Mutating a nanobody against a RelE/ParE family toxin

The nanobody covered a mostly helical surface of a type II toxin-antitoxin system RelE/ParE family toxin from Alphaproteobacteria. Hydrophobic side chains lined one end of this surface, an arginine stood near the middle, and a tryptophan lay among glutamates at the other end. All structures and effects on binding described here were computed, not measured.

Target sequence: MWTVLYYNDRVRREIEEWPVGIYADFLRLVEWLEAEGLDLRMPHSRAMSGGLFELRCKGPEGIGRAFYCTQVGRELVILHSIVKKSQATPDRDLKLARRRLKEVQS

Starting nanobody: EVQLVESGGGLVQPGGSLTLSCAASGFTVSTNAMAWYRQAPGKKRELVAYISSRGITAYMKSVKGRFTISRDNAKNSVYLQMNSLRAEDTAVYYCAAYDRRDFDEYWGQGTLVTVSS

Predicted complex (target, then binder):
Amino acid sequence: MWTVLYYNDRVRREIEEWPVGIYADFLRLVEWLEAEGLDLRMPHSRAMSGGLFELRCKGPEGIGRAFYCTQVGRELVILHSIVKKSQATPDRDLKLARRRLKEVQS
Amino acid sequence: EVQLVESGGGLVQPGGSLTLSCAASGFTVSTNAMAWYRQAPGKKRELVAYISSRGITAYMKSVKGRFTISRDNAKNSVYLQMNSLRAEDTAVYYCAAYDRRDFDEYWGQGTLVTVSS
Repeated sequence: MWTVLYYNDRVRREIEEWPVGIYADFLRLVEWLEAEGLDLRMPHSRAMSGGLFELRCKGPEGIGRAFYCTQVGRELVILHSIVKKSQATPDRDLKLARRRLKEVQS
Repeated sequence: EVQLVESGGGLVQPGGSLTLSCAASGFTVSTNAMAWYRQAPGKKRELVAYISSRGITAYMKSVKGRFTISRDNAKNSVYLQMNSLRAEDTAVYYCAAYDRRDFDEYWGQGTLVTVSS
């Protein structure tokens, strides 16, 4: 069983402010992450290079993405999140997630 | 076999209250996420309230502060307390359950709520 953590309280609060359909999907996927960890796969999670993963949330209001990584001791850390109308992730959000990944893994 | 049976719908005047119930069988409410959806005539089904397996709740903005989702693990049931009802709350309300391991969704047949003066 995996423990899901947030990089900080701001990340958690920002996700809680997501539209309700997207936030509910996030909550379901987090429970699955706690049970399955790295076994969670497409279409719900996507492995990205360098140990970064993308939790793929959606609802009638749009698309949510939560970026996460793993730590020793079966911990998953949610690093950053966005809500968007399209599939593309803005480059600055990806860079922020990767910066936080380096901090967590150091 | 999973079954979800809603009850408690009916006709109520604006400002009134109703409690909807959803009894589950073949499915354990305490270990899974549950939700209430509604569908008004000519509209798409929309999520009204959600409760995670850990008791985290979320609500659509128009019902927040008026509706409360809860569960009773001993009765294997989920409830929606609806207060300060408005005409726009008129809809068929559906209970939904989510299997956390494989994302299967289970649905009840619905219960009609009519808010009319």

At the outset, the binder's framework residue Leu47 rested on target Val20. In CDR2, Tyr50 covered target Ala24, Leu27 and Arg28, while Ile56 met target Leu27 and Ala58 met target Tyr23. Binder Ser53 and Arg54 engaged target Glu31 and Glu34, respectively. In CDR3, Tyr98 and Phe103 both lay against target Arg28. Each variant was made from the best nanobody so far, the baseline, and compared with it.

Changing alanine 58 to valine and phenylalanine 103 to methionine was predicted to boost binding. Val58 kept its contact with target Tyr23 and reached Val20, as suits a larger hydrophobic group. Met103 stayed on target Trp32, gave up Arg28 and Leu29, touched Glu36 and made a backbone hydrogen bond with His44. Binder Ile56 left target Leu27. Neither mutation could be credited alone, and both entered the baseline.

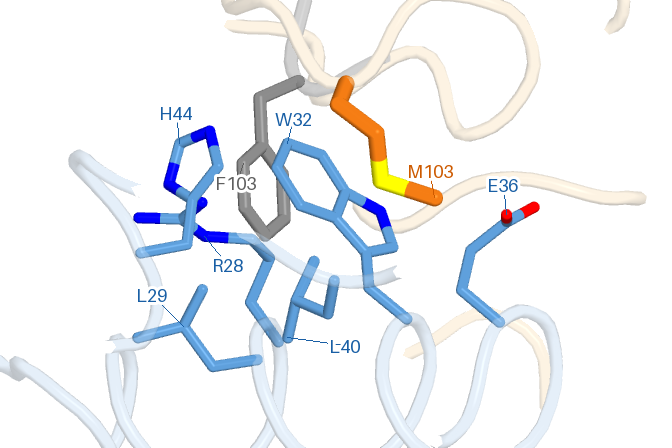
Phenylalanine 103 to methionine near target Trp32, Glu36 and His44, with the old side chain gray, the new one orange and target residues blue. These views use one predicted model apiece and draw its polar contacts as dashes; only those that persist from model to model count as bonds in the text.

The variant with serine 52 to asparagine and valine 58 to arginine, both in CDR2, was far inferior by the score. It had no reliable modelled placement. Ser52 had hydrogen-bonded to target Glu31, and Val58 had sat against target Val20 and Tyr23, where a long, charged side chain may have been hard to accommodate.

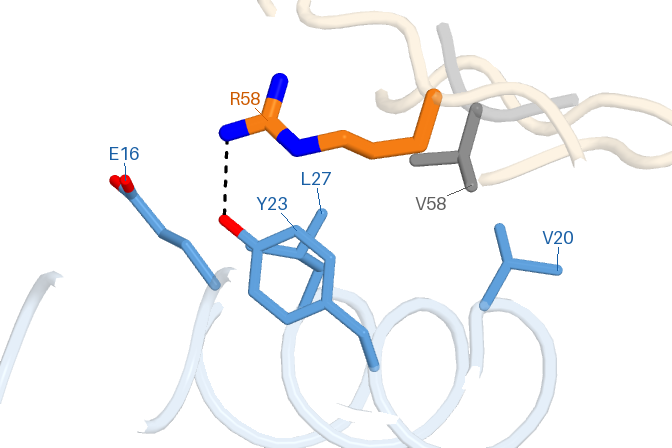
Valine 58 to arginine beside target Val20, Tyr23 and Leu27.

Mutating serine 53 to methionine and arginine 54 to tyrosine was expected to enhance affinity. Position 53 kept its backbone hydrogen bond to target Glu31, and both new side chains lay against that glutamate, perhaps compensating for the lost serine hydrogen bond and the salt bridge to target Glu34. Binder Arg100, in CDR3, gained a backbone hydrogen bond to target Trp32 and a salt bridge to Glu36, while binder Met103 left that glutamate and Tyr50 left target Arg28. Both mutations were kept.

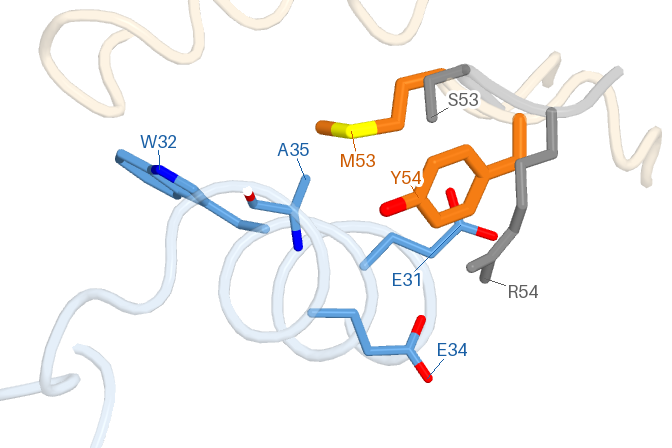
Serine 53 to methionine and arginine 54 to tyrosine, with target Glu31, Trp32, Glu34 and Ala35.

Tyrosine 54 to phenylalanine, with valine 58 to alanine, left predicted binding about the same. Phe54 spread over target Glu31, Glu34 and Ala35, but the shorter Ala58 lost target Val20, and binder Met103 lost target His44. Gains and losses may have cancelled, and the baseline stood.

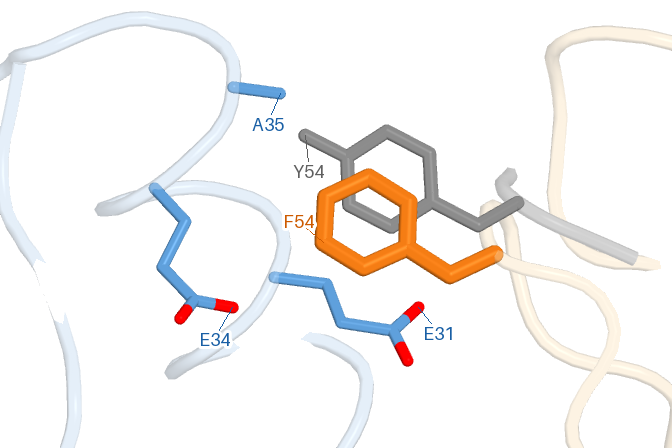
Tyrosine 54 to phenylalanine next to target Glu31, Glu34 and Ala35.

With tyrosine 59 to glutamine and arginine 100 to histidine, the nanobody was less likely to bind, by the model. Position 59, in CDR2, only grazed target Val20 in either form. His100 kept the backbone bond to target Trp32 but offered Glu36 a hydrogen bond and packing in place of a salt bridge. Since histidine is mostly neutral, the missing charge was a plausible cause.

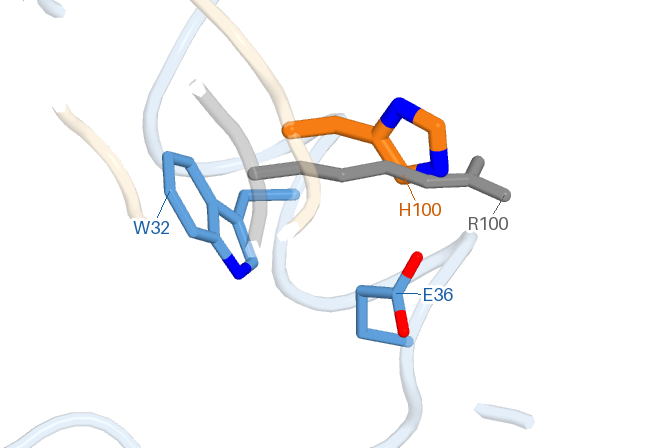
Arginine 100 to histidine beside target Trp32 and Glu36.

Changing tyrosine 54 to aspartate and tyrosine 98 to arginine was predicted to diminish binding sharply, and no dependable complex emerged. The rings had rested on target Glu31 and Arg28, respectively. Each replacement would have faced a charge of its own sign, suggesting repulsion at either site or both.

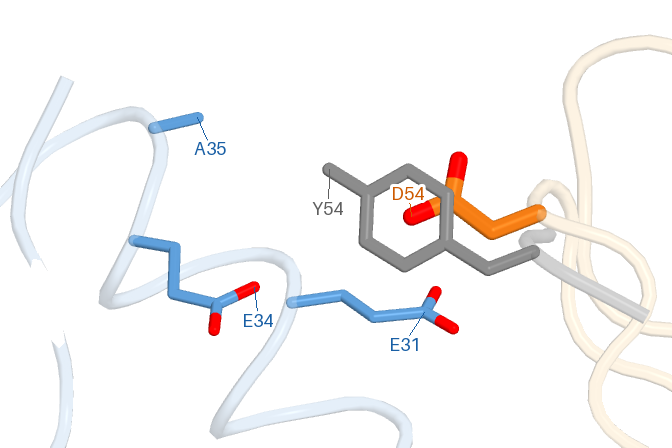
Tyrosine 54 to aspartate near target Glu31, Glu34 and Ala35.

Tyrosine 50 to aspartate, paired with tyrosine 98 to asparagine, was expected to reduce affinity greatly. The binding geometry became uncertain. Tyr50 had covered target Ala24 and Leu27, and Tyr98 had lain along target Arg28; short polar groups probably made poor substitutes for that packing.

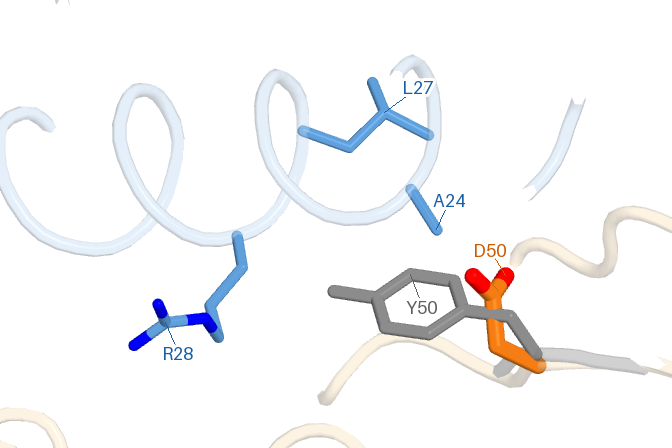
Tyrosine 50 to aspartate, overlaid on the baseline pose, with target Ala24, Leu27 and Arg28.

A variant combining serine 52 to arginine with methionine 103 to phenylalanine was far inferior by the score and could not be placed with confidence. Ser52 had bonded to target Glu31, and Met103 had touched target Trp32 and His44. Because the starting complex had accommodated Phe103, crowding by Arg52 was a reasonable suspicion, despite the opposite charge nearby.

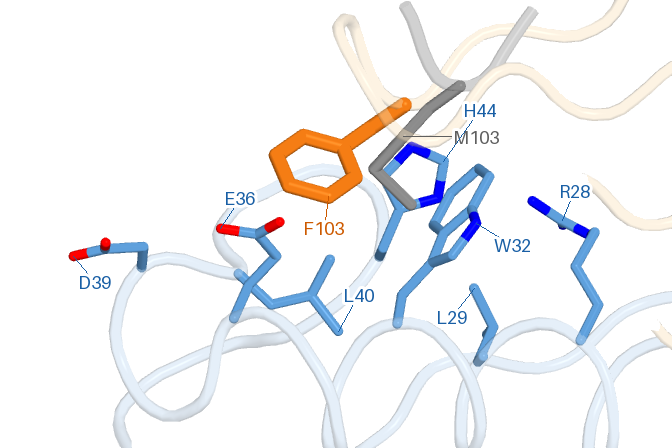
Methionine 103 to phenylalanine among target Arg28, Trp32, Leu40 and His44.

With tyrosine 50 to aspartate and aspartate 102 to leucine, the nanobody was much less likely to bind, by the model, and its orientation was unresolved. Asp102, in CDR3, had made no consistent target contact. The clearer liability was therefore a carboxylate facing the nonpolar target residues Ala24 and Leu27, although an effect on the CDR3 loop remained possible.

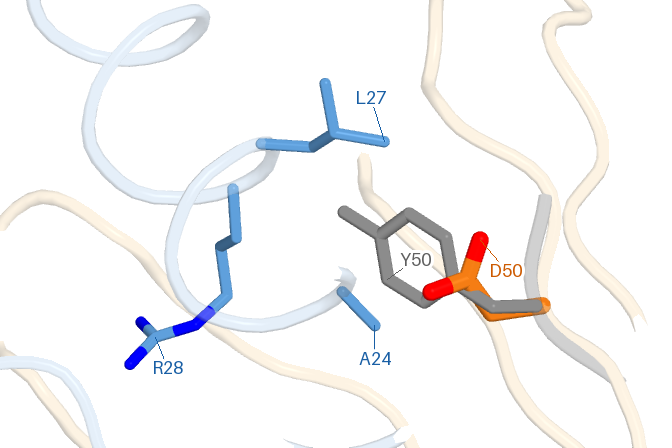
Tyrosine 50 to aspartate beside target Ala24, Leu27 and Arg28, superimposed on the baseline pose.

Mutating tyrosine 50 to leucine and methionine 103 to tyrosine was predicted to diminish binding greatly. Leu50 still met target Ala24 and Leu27, and Tyr103 touched target Trp32 and Leu40 and hydrogen-bonded to Glu36. However, the nanobody shifted: Leu47 left target Val20 and Gly21, and Arg100 lost its backbone bond to target Trp32. Reasonable local contacts apparently came at the expense of the overall fit.

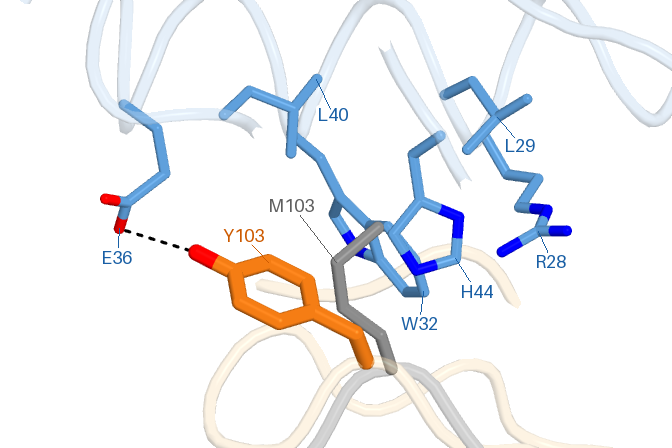
Methionine 103 to tyrosine near target Trp32, Glu36 and Leu40.

Methionine 53 to serine, with methionine 103 to glycine, was expected to reduce affinity steeply. Ser53 traded packing on target Glu31 for a hydrogen bond, while Gly103, lacking a side chain, only brushed target Arg28 and Trp32. Binder Ser52 lost its bond to target Glu31, and Arg100 switched its salt bridge from target Glu36 to Glu34. The methionines may thus have helped position their neighbours as well as filling space.

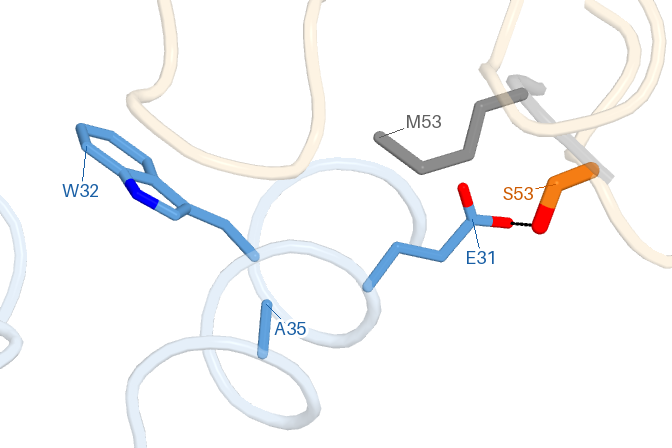
Methionine 53 to serine with target Glu31, Trp32 and Ala35.

The variant carrying serine 52 to aspartate and tyrosine 98 to phenylalanine was far inferior by the score, with no trustworthy structure for the complex. Aspartate would have put a negative charge where serine had bonded to target Glu31. That seemed more disruptive than removing a hydroxyl from the ring on target Arg28, but the two effects were not separated.

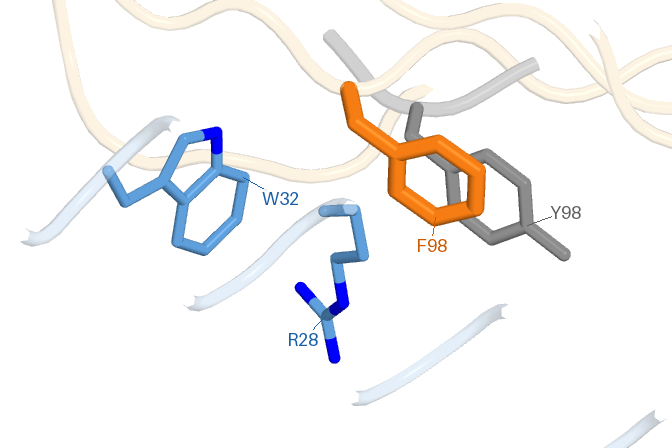
Tyrosine 98 to phenylalanine beside target Arg28 and Trp32.

Changing methionine 53 to isoleucine and methionine 103 to phenylalanine made binding much less likely, by the model. Ile53 still touched target Glu31 but lost the backbone hydrogen bond that both serine and methionine had made, possibly because isoleucine branches close to the backbone. Phe103 contacted target Trp32, Glu36, Leu40 and His44, while binder Arg100 exchanged its backbone bond to target Trp32 for packing. These contacts did not fully explain so large a decline.

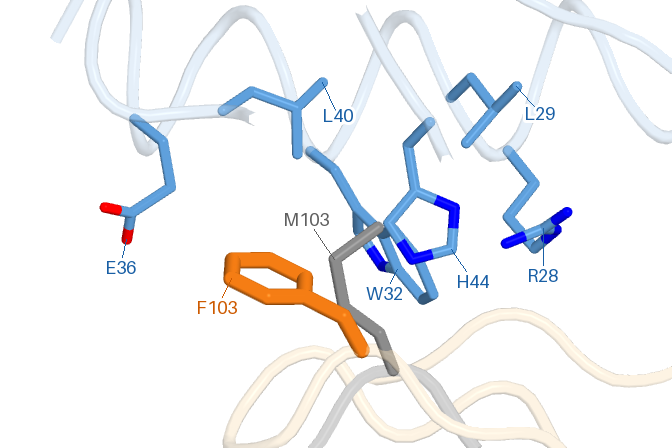
Methionine 103 to phenylalanine with target Trp32, Glu36, Leu40 and His44.

Tyrosine 54 to arginine, together with valine 58 to tyrosine, was predicted to diminish binding severely and gave no convincing arrangement. Arginine removed the ring from target Glu31, but earlier baselines had tolerated it. Suspicion fell more on Tyr58, which may have been too bulky for the space beside target Val20 and Tyr23.

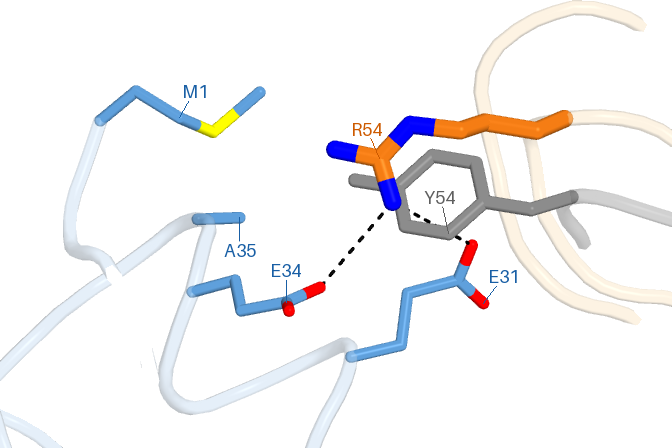
Tyrosine 54 to arginine near target Met1, Glu31, Glu34 and Ala35.

Mutating tyrosine 50 to alanine and methionine 103 to isoleucine was expected to reduce affinity sharply. The new contacts could not be assigned reliably. Alanine may have left a gap over target Ala24 and Leu27, and isoleucine may have lacked methionine's reach toward target Trp32 and His44.

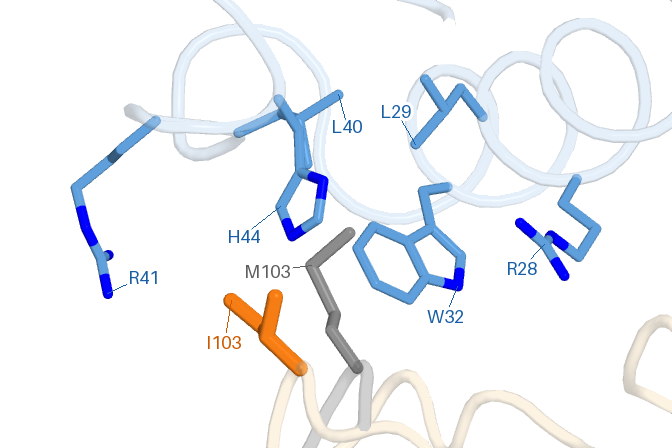
Methionine 103 to isoleucine among target Trp32, Leu40 and His44.

The variant with tyrosine 50 to threonine and aspartate 99 to isoleucine was superior by the score. Thr50 retained only target Ala24, and Ile99, in CDR3, skimmed target Trp32 where aspartate had made no lasting contact. Binder Arg100 now lay against target Trp32 and Ala35, though without its backbone bond; Met103 regained target Glu36, and Val58 lost target Val20. Removing a negative charge near an acidic surface may have helped CDR3 settle, but the direct contacts offered no clear explanation. Both mutations joined the baseline.

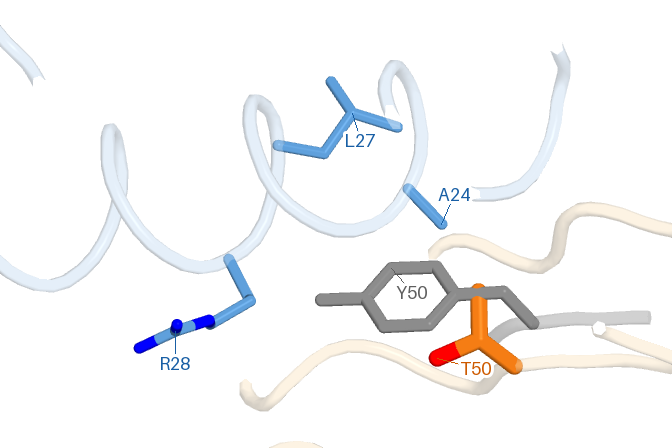
Tyrosine 50 to threonine beside target Ala24, Leu27 and Arg28.

Changing alanine 33 to glycine and methionine 103 to glycine was predicted to diminish binding greatly and left the nanobody's position in doubt. Ala33, in CDR1, had scarcely reached target Arg28, whereas Met103 had nestled among target Trp32, Glu36, Leu40 and His44. Emptying that site was the likelier cause, although either glycine could also have loosened its loop.

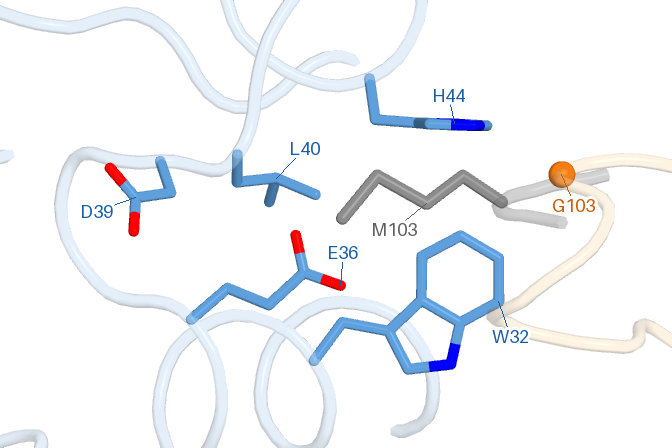
Methionine 103 to glycine with target Trp32, Glu36, Leu40 and His44.

The best design carried Thr50, Met53, Tyr54, Val58, Ile99 and Met103. It was far superior to the starting nanobody by the score, and its interface was modelled with confidence.

Final nanobody: EVQLVESGGGLVQPGGSLTLSCAASGFTVSTNAMAWYRQAPGKKRELVATISMYGITVYMKSVKGRFTISRDNAKNSVYLQMNSLRAEDTAVYYCAAYIRRDMDEYWGQGTLVTVSS

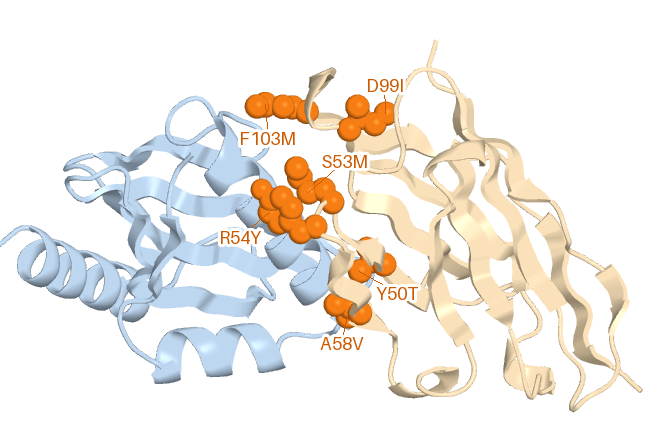
The whole final complex, with the target pale blue, the binder pale orange and side chains that differ from the start as orange spheres.

The predictions favored a binder that held target Glu31 with CDR2 and the region around target Trp32 with CDR3. In CDR2, this meant a small hydrogen-bonding serine at 52, methionine at 53 with its backbone bond intact, and an aromatic ring at 54. In CDR3, it meant Tyr98 against target Arg28, a positive Arg100 paired with target Glu36, and a flexible, hydrophobic Met103 beside target Trp32, Leu40 and His44. Binder Leu47, Thr50 and Val58 covered the nonpolar stretch from target Val20 to Ala24, although threonine was tested only alongside Ile99. Binder Tyr37 on target Pro60 and a salt bridge from binder Glu105 to target Lys58 completed the interface.

The predictions disfavored variants with aspartate at binder positions 50, 52 or 54, larger residues at 52, arginine or tyrosine at 58, or replacements for Tyr98. They also went against exchanging Met103 for glycine, isoleucine or an aromatic ring. Because the mutations came in pairs, each single-position preference remained an inference.